# Side-chain swaps in a minibinder against thioredoxin

The target is thioredoxin from the Terrabacteria group.

Target sequence: MSAAVSDYTDAGFDQDVLKASGTVLVDFWAPWCGPCRLMVPLMDWAAETYAGRLQVGKLEVDGNPATRDAYQVQGIPTLILFRDGAEIARHEGAIARPQLQAFLDAHL

Starting binder sequence: GKSLREQVAEQLGLAAAFYLRNYKSPRQARRFLRYKGRYEERAYRRVERELRRRGLDPDSEEAEEVVLRIVSEEWQALVRLARQ

This is the structural model for those sequences.
Amino acid sequence: MSAAVSDYTDAGFDQDVLKASGTVLVDFWAPWCGPCRLMVPLMDWAAETYAGRLQVGKLEVDGNPATRDAYQVQGIPTLILFRDGAEIARHEGAIARPQLQAFLDAHL
Amino acid sequence: GKSLREQVAEQLGLAAAFYLRNYKSPRQARRFLRYKGRYEERAYRRVERELRRRGLDPDSEEAEEVVLRIVSEEWQALVRLARQ
Repeated sequence: MSAAVSDYTDAGFDQDVLKASGTVLVDFWAPWCGPCRLMVPLMDWAAETYAGRLQVGKLEVDGNPATRDAYQVQGIPTLILFRDGAEIARHEGAIARPQLQAFLDAHL
Repeated sequence: GKSLREQVAEQLGLAAAFYLRNYKSPRQARRFLRYKGRYEERAYRRVERELRRRGLDPDSEEAEEVVLRIVSEEWQALVRLARQ
């Protein structure tokens, strides 16, 4: 059973990301962001590869300004890892699969 | 279709619009805008060089991926510069 890539919002962020058990990867993106398209297959890959160890989702930054501002996301894509109600790591900018794997393996 | 220079300029223009509606420091915003043209030109030169090195058709999907990766790198570098 593969994990799905969730769509996170300001309204649900506390419950779905901060209070989630385990670790959550969040892809901060926007539909106008060309580089963000490079992340789509990587988020799918991460959700499948790390199923059971990682929850994966995305948050659209123009529609969810409270979370965007709370984590000071000033460029996209930006990936942030959350665990136990806190940011534990981030990567700013597009990433290739080997670098994403290394990033996740360092924290899981 | 859009030239490579137009594609780079479009993405960094969108980056600038996003930065300007989301920043909390006017000094950082002025710094971002001051250097944006330099980073745009550098991004274009990097794209042109890489496409030439790899022999890629500028209209190919592979060329688009090169544009997007280089623009992403330059965008984040500019954000980091603006923070300084």

All structures and binding outcomes here are computed predictions, not experimental measurements.

## E to V at position 64, Q to F at position 76

In the starting binder's third helix, E64 forms a salt bridge with target R37. Binder Q76 lies against target G75, E92 and G93 and hydrogen-bonds to the P77 backbone. The predicted effect of the swaps is favorable for binding, and both are carried forward.

V64 makes no lasting contact, while F76 covers target G75, I76, P77, E92 and G93. An aromatic ring may suit this glycine-rich surface, although neither swap can be credited alone.

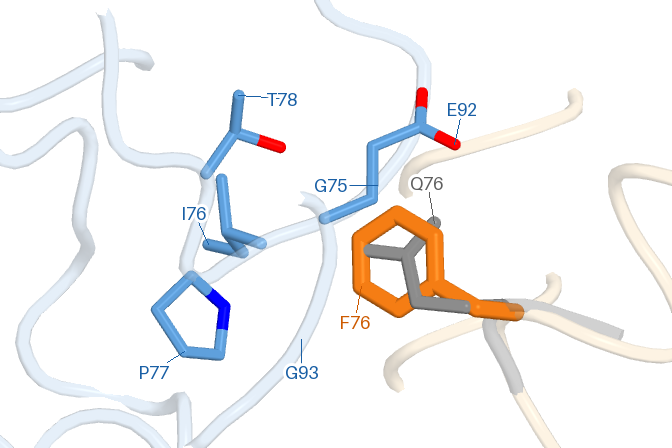
Q to F at position 76 beside target G75, I76, P77, E92 and G93, with the old side chain gray, the new one orange and target residues blue. Each close-up shows one of several predicted models, with close polar atoms joined by dashes; the text follows the consensus of the predictions, so the two can differ.

## Y to V at position 23, R to M at position 69

Binder Y23, in a loop, grazes target Q74, and binder R69 grazes target L38. Predicted binding after these swaps is stronger, and this mutant becomes the best design so far.

V23 remains peripheral, but M69 settles against target L38, A94 and I95. A flexible nonpolar chain plausibly suits that hydrophobic patch, though V23 may also contribute.

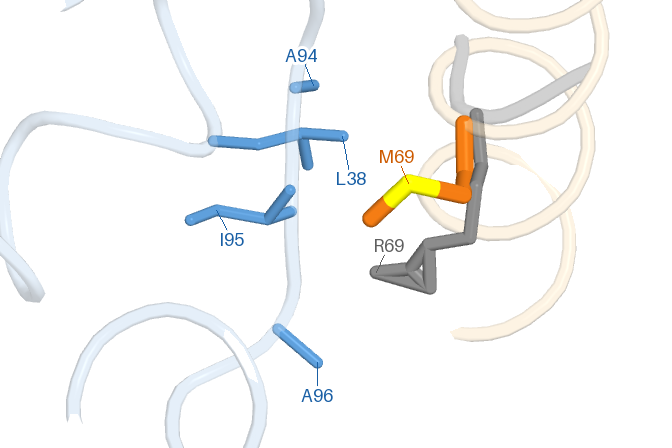
R to M at position 69, with target L38, A94 and I95.

## L to G at position 14, F to Y at position 18

In the binder's first helix, L14 rests on target W32, and F18 contacts target W32, V61, R68, Q74 and G75. With both swaps present, the binder's hold is predicted to loosen greatly, so neither is kept.

G14 hardly reaches W32, while Y18 retains the ring contacts and adds a hydrogen bond to the target's V73 backbone. Binder M69 loses target I95, and binder W75 loses target I76. The interface may have shifted, perhaps only with this combination of residues.

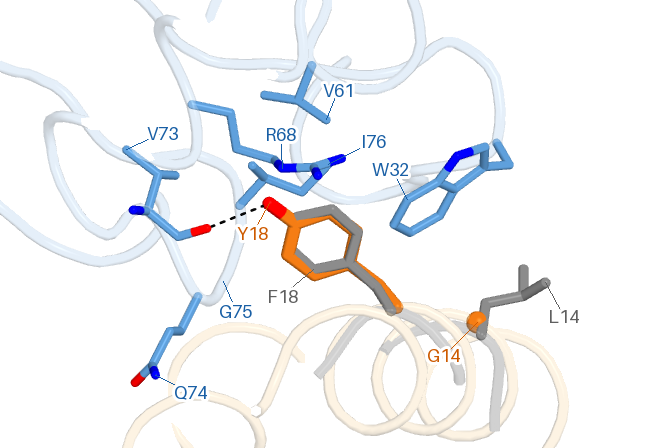
L to G at position 14 and F to Y at position 18, with target W32, V61, R68, V73 and Q74.

## L to V at position 51

L51, in the binder's second helix, has no lasting contact with the target. The predicted effect is neutral for binding, and the swap is not kept. V51 is likewise away from the interface, which probably explains the indifference.

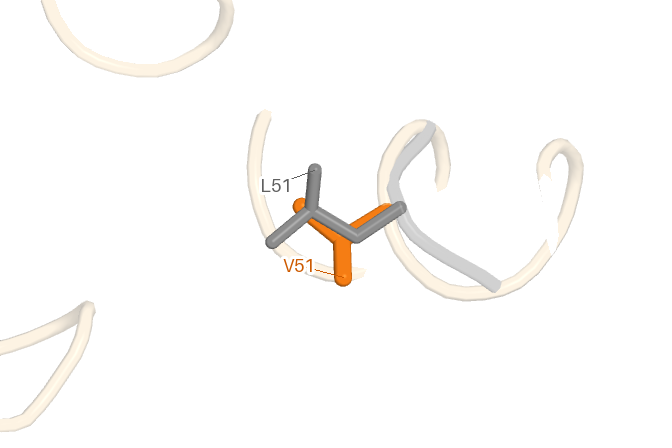
L to V at position 51, with no target residue close enough to draw.

## Q to E at position 11

Binder Q11 hydrogen-bonds to the backbone of target G34. Computed binding after the swap is far weaker, so Q11 stays.

E11 keeps that bond and gains a salt bridge with target R37, but binder Y19, M69 and W75 lose target Q74, I95 and I76, respectively. The new charge pair may pull the binder away from better packing.

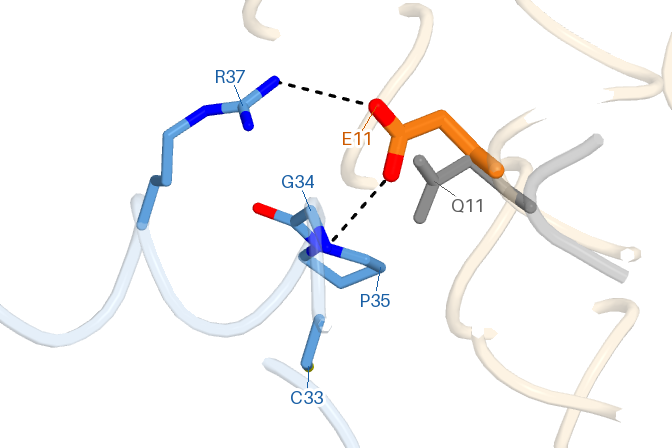
Q to E at position 11, with target G34, P35 and R37.

## W to F at position 75

Binder W75 lies against target W32, G75 and I76. Provided phenylalanine is present, the binder's hold is expected to tighten, and this mutant becomes the best design so far.

F75 contacts only target G75, so the contacts do not explain the gain. The smaller ring may let the helix sit more comfortably.

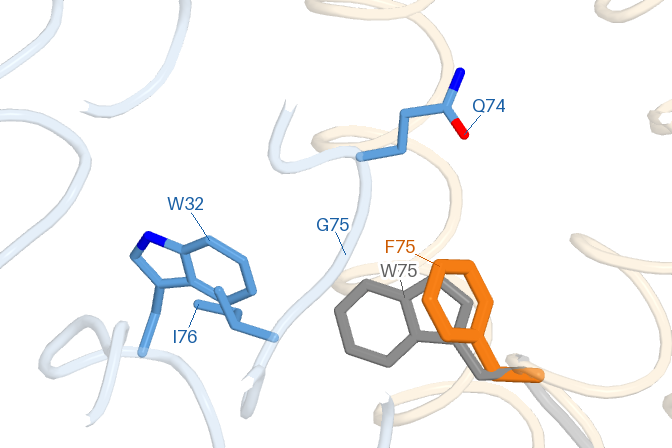
W to F at position 75, with target W32, G75 and I76.

## Q to N at position 11, F to Y at position 18

Binder Q11 bonds to the target's G34 backbone, and binder F18 occupies the patch around target W32 and V61. The computed effect is neutral for binding, and neither swap is kept.

The shorter N11 only brushes target G34 and P35. Y18 hydrogen-bonds to the target's V73 backbone, and binder Q28 to target Q74. Gains may offset the loss, or these bonds may matter little.

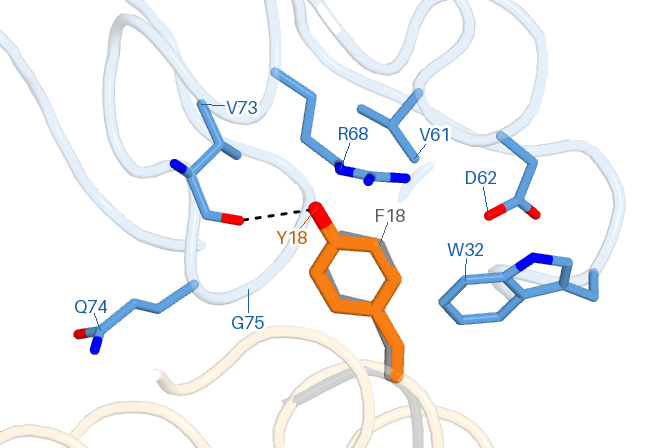
F to Y at position 18, with target W32, V61, R68, V73 and Q74.

## L to E at position 68

Binder L68 rests against target G34, P35 and L38. Predicted binding after the swap is about the same, so leucine stays.

E68 preserves those contacts and forms a salt bridge with target R37, while binder Q11 loses its bond to target G34. The two changes may cancel.

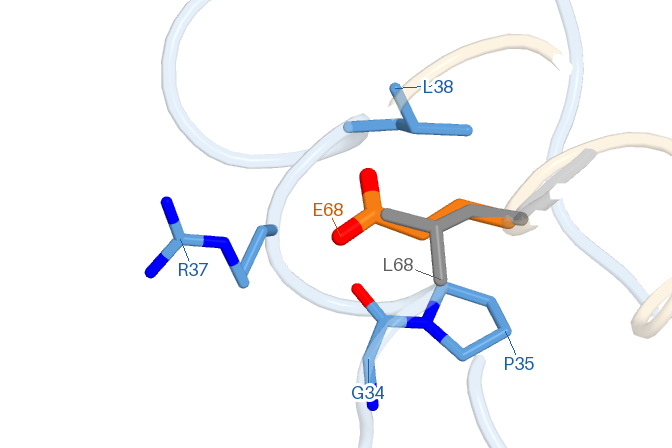
L to E at position 68, with target G34, P35, R37 and L38.

## L to F at position 12, E to Q at position 73

Neither L12 nor E73 of the binder consistently touches the target. With both swaps present, the modelled hold stays about level, and neither is kept. The new side chains also make no lasting contact, the likely reason for the flat result.

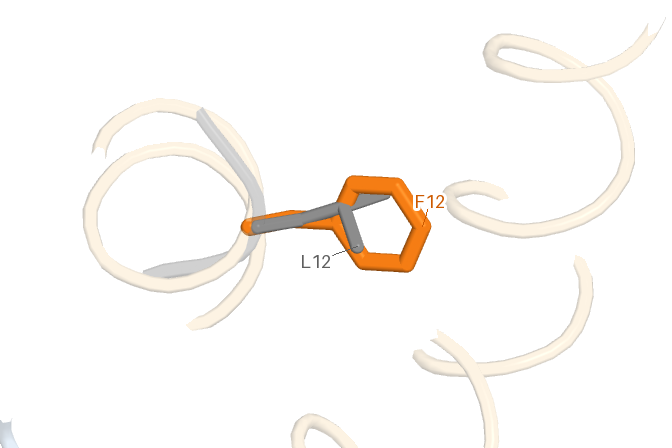
L to F at position 12, with no target residue near enough to show.

## L to G at position 14, Y to F at position 19

Binder L14 and Y19 lean on target W32 and Q74, respectively. The predicted effect is neutral for binding, and the best design so far is unchanged.

F19 still meets Q74, while G14 nearly loses W32. This suggests that neither the hydroxyl nor the leucine contact is essential here. The earlier loss with G14 may depend on its pairing with binder Y18 or W75.

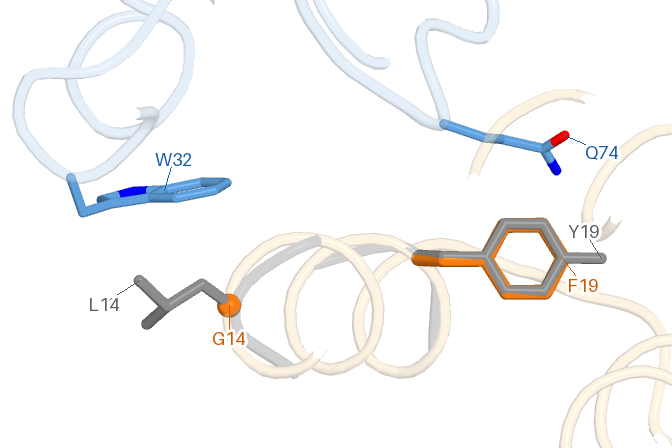
L to G at position 14 and Y to F at position 19, with target W32 and Q74.

## A to V at position 15, L to V at position 68

Binder A15 skims target W32, and binder L68 covers target G34, P35 and L38. Computed binding after the swaps is much the same, and neither is carried forward.

V15 lightly touches target W32 and I76, V68 keeps leucine's partners, and binder F18 gains target I76. Both sites seem to accept modest changes in size.

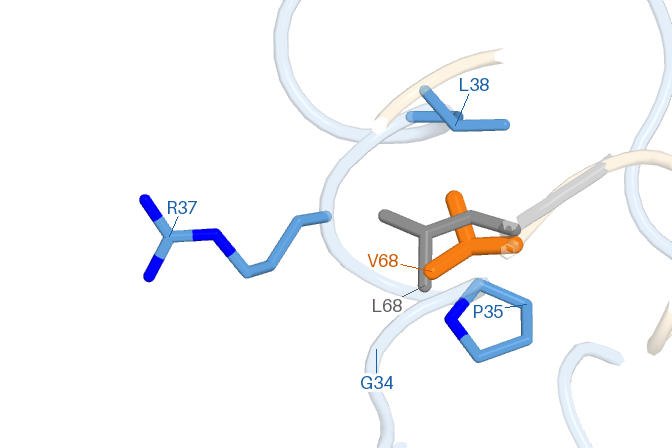
L to V at position 68, with target G34, P35 and L38.

## S to N at position 72, F to Q at position 76

Binder S72 fits against target P35 and A94 and hydrogen-bonds to the A94 backbone. Binder F76 covers target G75, I76, E92 and G93. With these swaps, the hold is predicted to loosen, so both are dropped.

N72 bonds to the backbones of target I76 and A94, but Q76 retains only target E92 and G93. Lost ring packing, crowding at position 72, or both may outweigh the added bond.

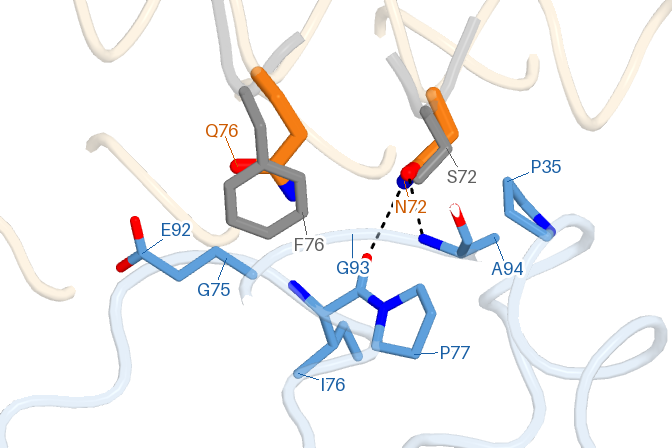
S to N at position 72 and F to Q at position 76, with target P35, G75, I76, E92, G93 and A94.

## F to Y at position 18, V to L at position 79

Binder F18 contacts the target patch that includes W32 and Q74, while binder V79 just reaches Q74. The modelled effect is neutral for binding, and neither swap is kept.

Y18 again bonds to the target's V73 backbone and L79 meets Q74 more fully, but binder N22 stops leaning on target R68. The exchange appears roughly even.

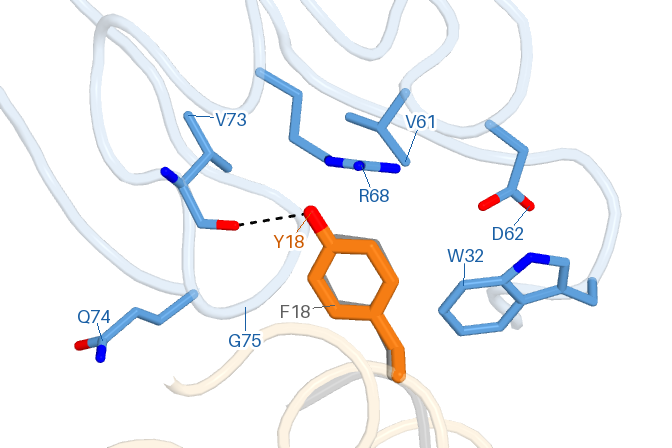
F to Y at position 18, with target W32, R68, V73 and Q74.

## L to H at position 68

Binder L68 sits over target G34, P35 and L38. Predicted binding after the swap is essentially unchanged, and leucine remains.

H68 keeps these partners and hydrogen-bonds to the G34 backbone. That bond may only repay the cost of removing water from a polar ring.

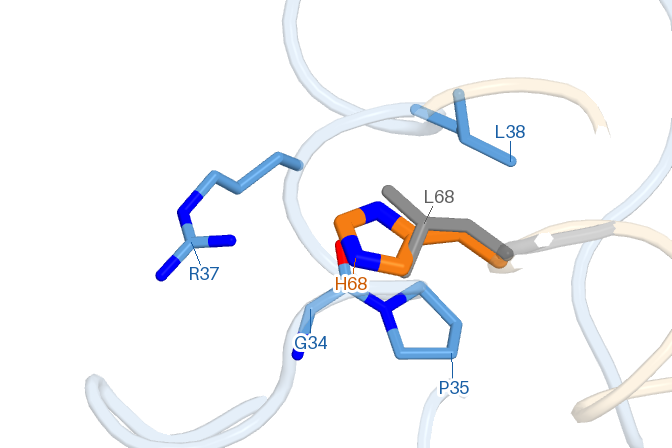
L to H at position 68, with target G34, P35 and L38.

## F to Y at position 18

Binder F18 touches target W32, V61, R68, Q74 and G75. With tyrosine as the only change, the hold is expected to stay about the same, so F18 is retained.

The ring contacts persist, Y18 bonds to the target's V73 backbone, and binder Q28 bonds to target Q74. The shared ring probably matters more than the hydroxyl.

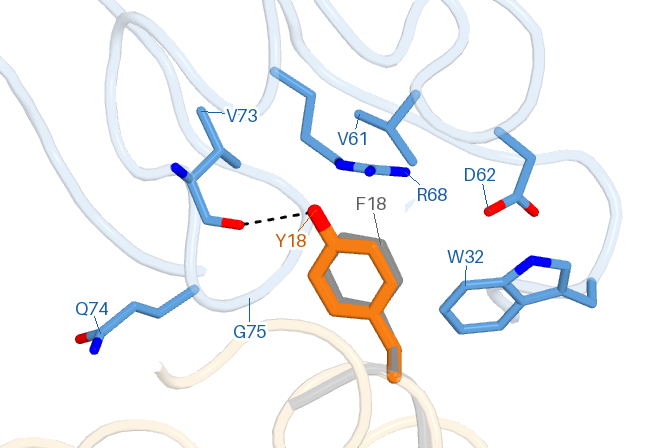
F to Y at position 18, with target W32, V61, R68, V73, Q74 and G75.

## S to I at position 72

Binder S72 nestles against target P35 and A94, bonding to the latter's backbone. The predicted effect is unfavorable for binding, and serine stays.

I72 touches target P35 and P77, but its side chain cannot form the hydrogen bond. A small polar residue probably fits this backbone edge better than a branched nonpolar one.

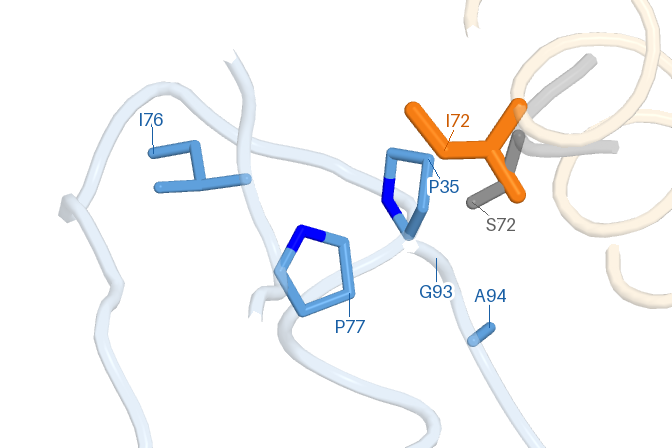
S to I at position 72, with target P35, P77 and A94.

## Y to N at position 19, L to I at position 68

Binder Y19 rests on target Q74, and binder L68 on target G34, P35 and L38. Computed binding after the swaps is much weaker, and neither is kept.

N19 hydrogen-bonds to the Q74 backbone and binder F18 gains target I76, but I68 loses L38. Binder Q11 and S72 lose their bonds to the target backbone, and binder M69 loses target I95. Such scattered losses suggest a shifted binder, though neither swap can be blamed alone.

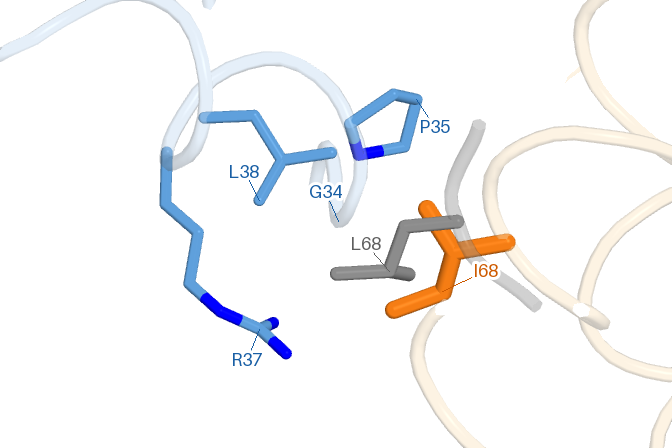
L to I at position 68, with target G34, P35 and L38.

## What the predictions favor

The best design overall combines Y to V at position 23, E to V at 64, R to M at 69, W to F at 75 and Q to F at 76. It is predicted to bind far better than the start, and its interface is modelled with confidence.

Final sequence: GKSLREQVAEQLGLAAAFYLRNVKSPRQARRFLRYKGRYEERAYRRVERELRRRGLDPDSEEAVEVVLMIVSEEFFALVRLARQ

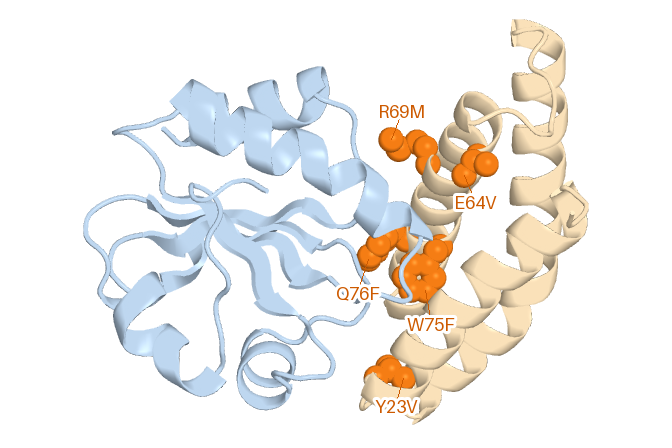
The whole final complex, with the target pale blue, the binder pale orange and side chains that differ from the start as orange spheres.

On the binder's third helix, the predictions favor phenylalanine over tryptophan at 75 and a small hydrogen-bonding serine at 72. They also favor designs with an aromatic ring at 76, over target G75 and G93, and methionine at 69, against target L38 and I95, though that evidence comes from paired swaps. Binder position 68 accepts leucine, glutamate, histidine and, in a paired swap, valine.

On the first helix, the favored designs have a neutral amide at 11 and phenylalanine or tyrosine at 18 and 19. Binder R21, N22 and R83 make polar contacts with target D62, R68 and E92, respectively, but their importance is untested.

The predictions argue against glutamate at binder position 11 and isoleucine at 72, and against the binder pairs G14 with Y18, N72 with Q76, and N19 with I68. They favor preserving the fit of both helices over adding a hydrogen bond or salt bridge at its expense.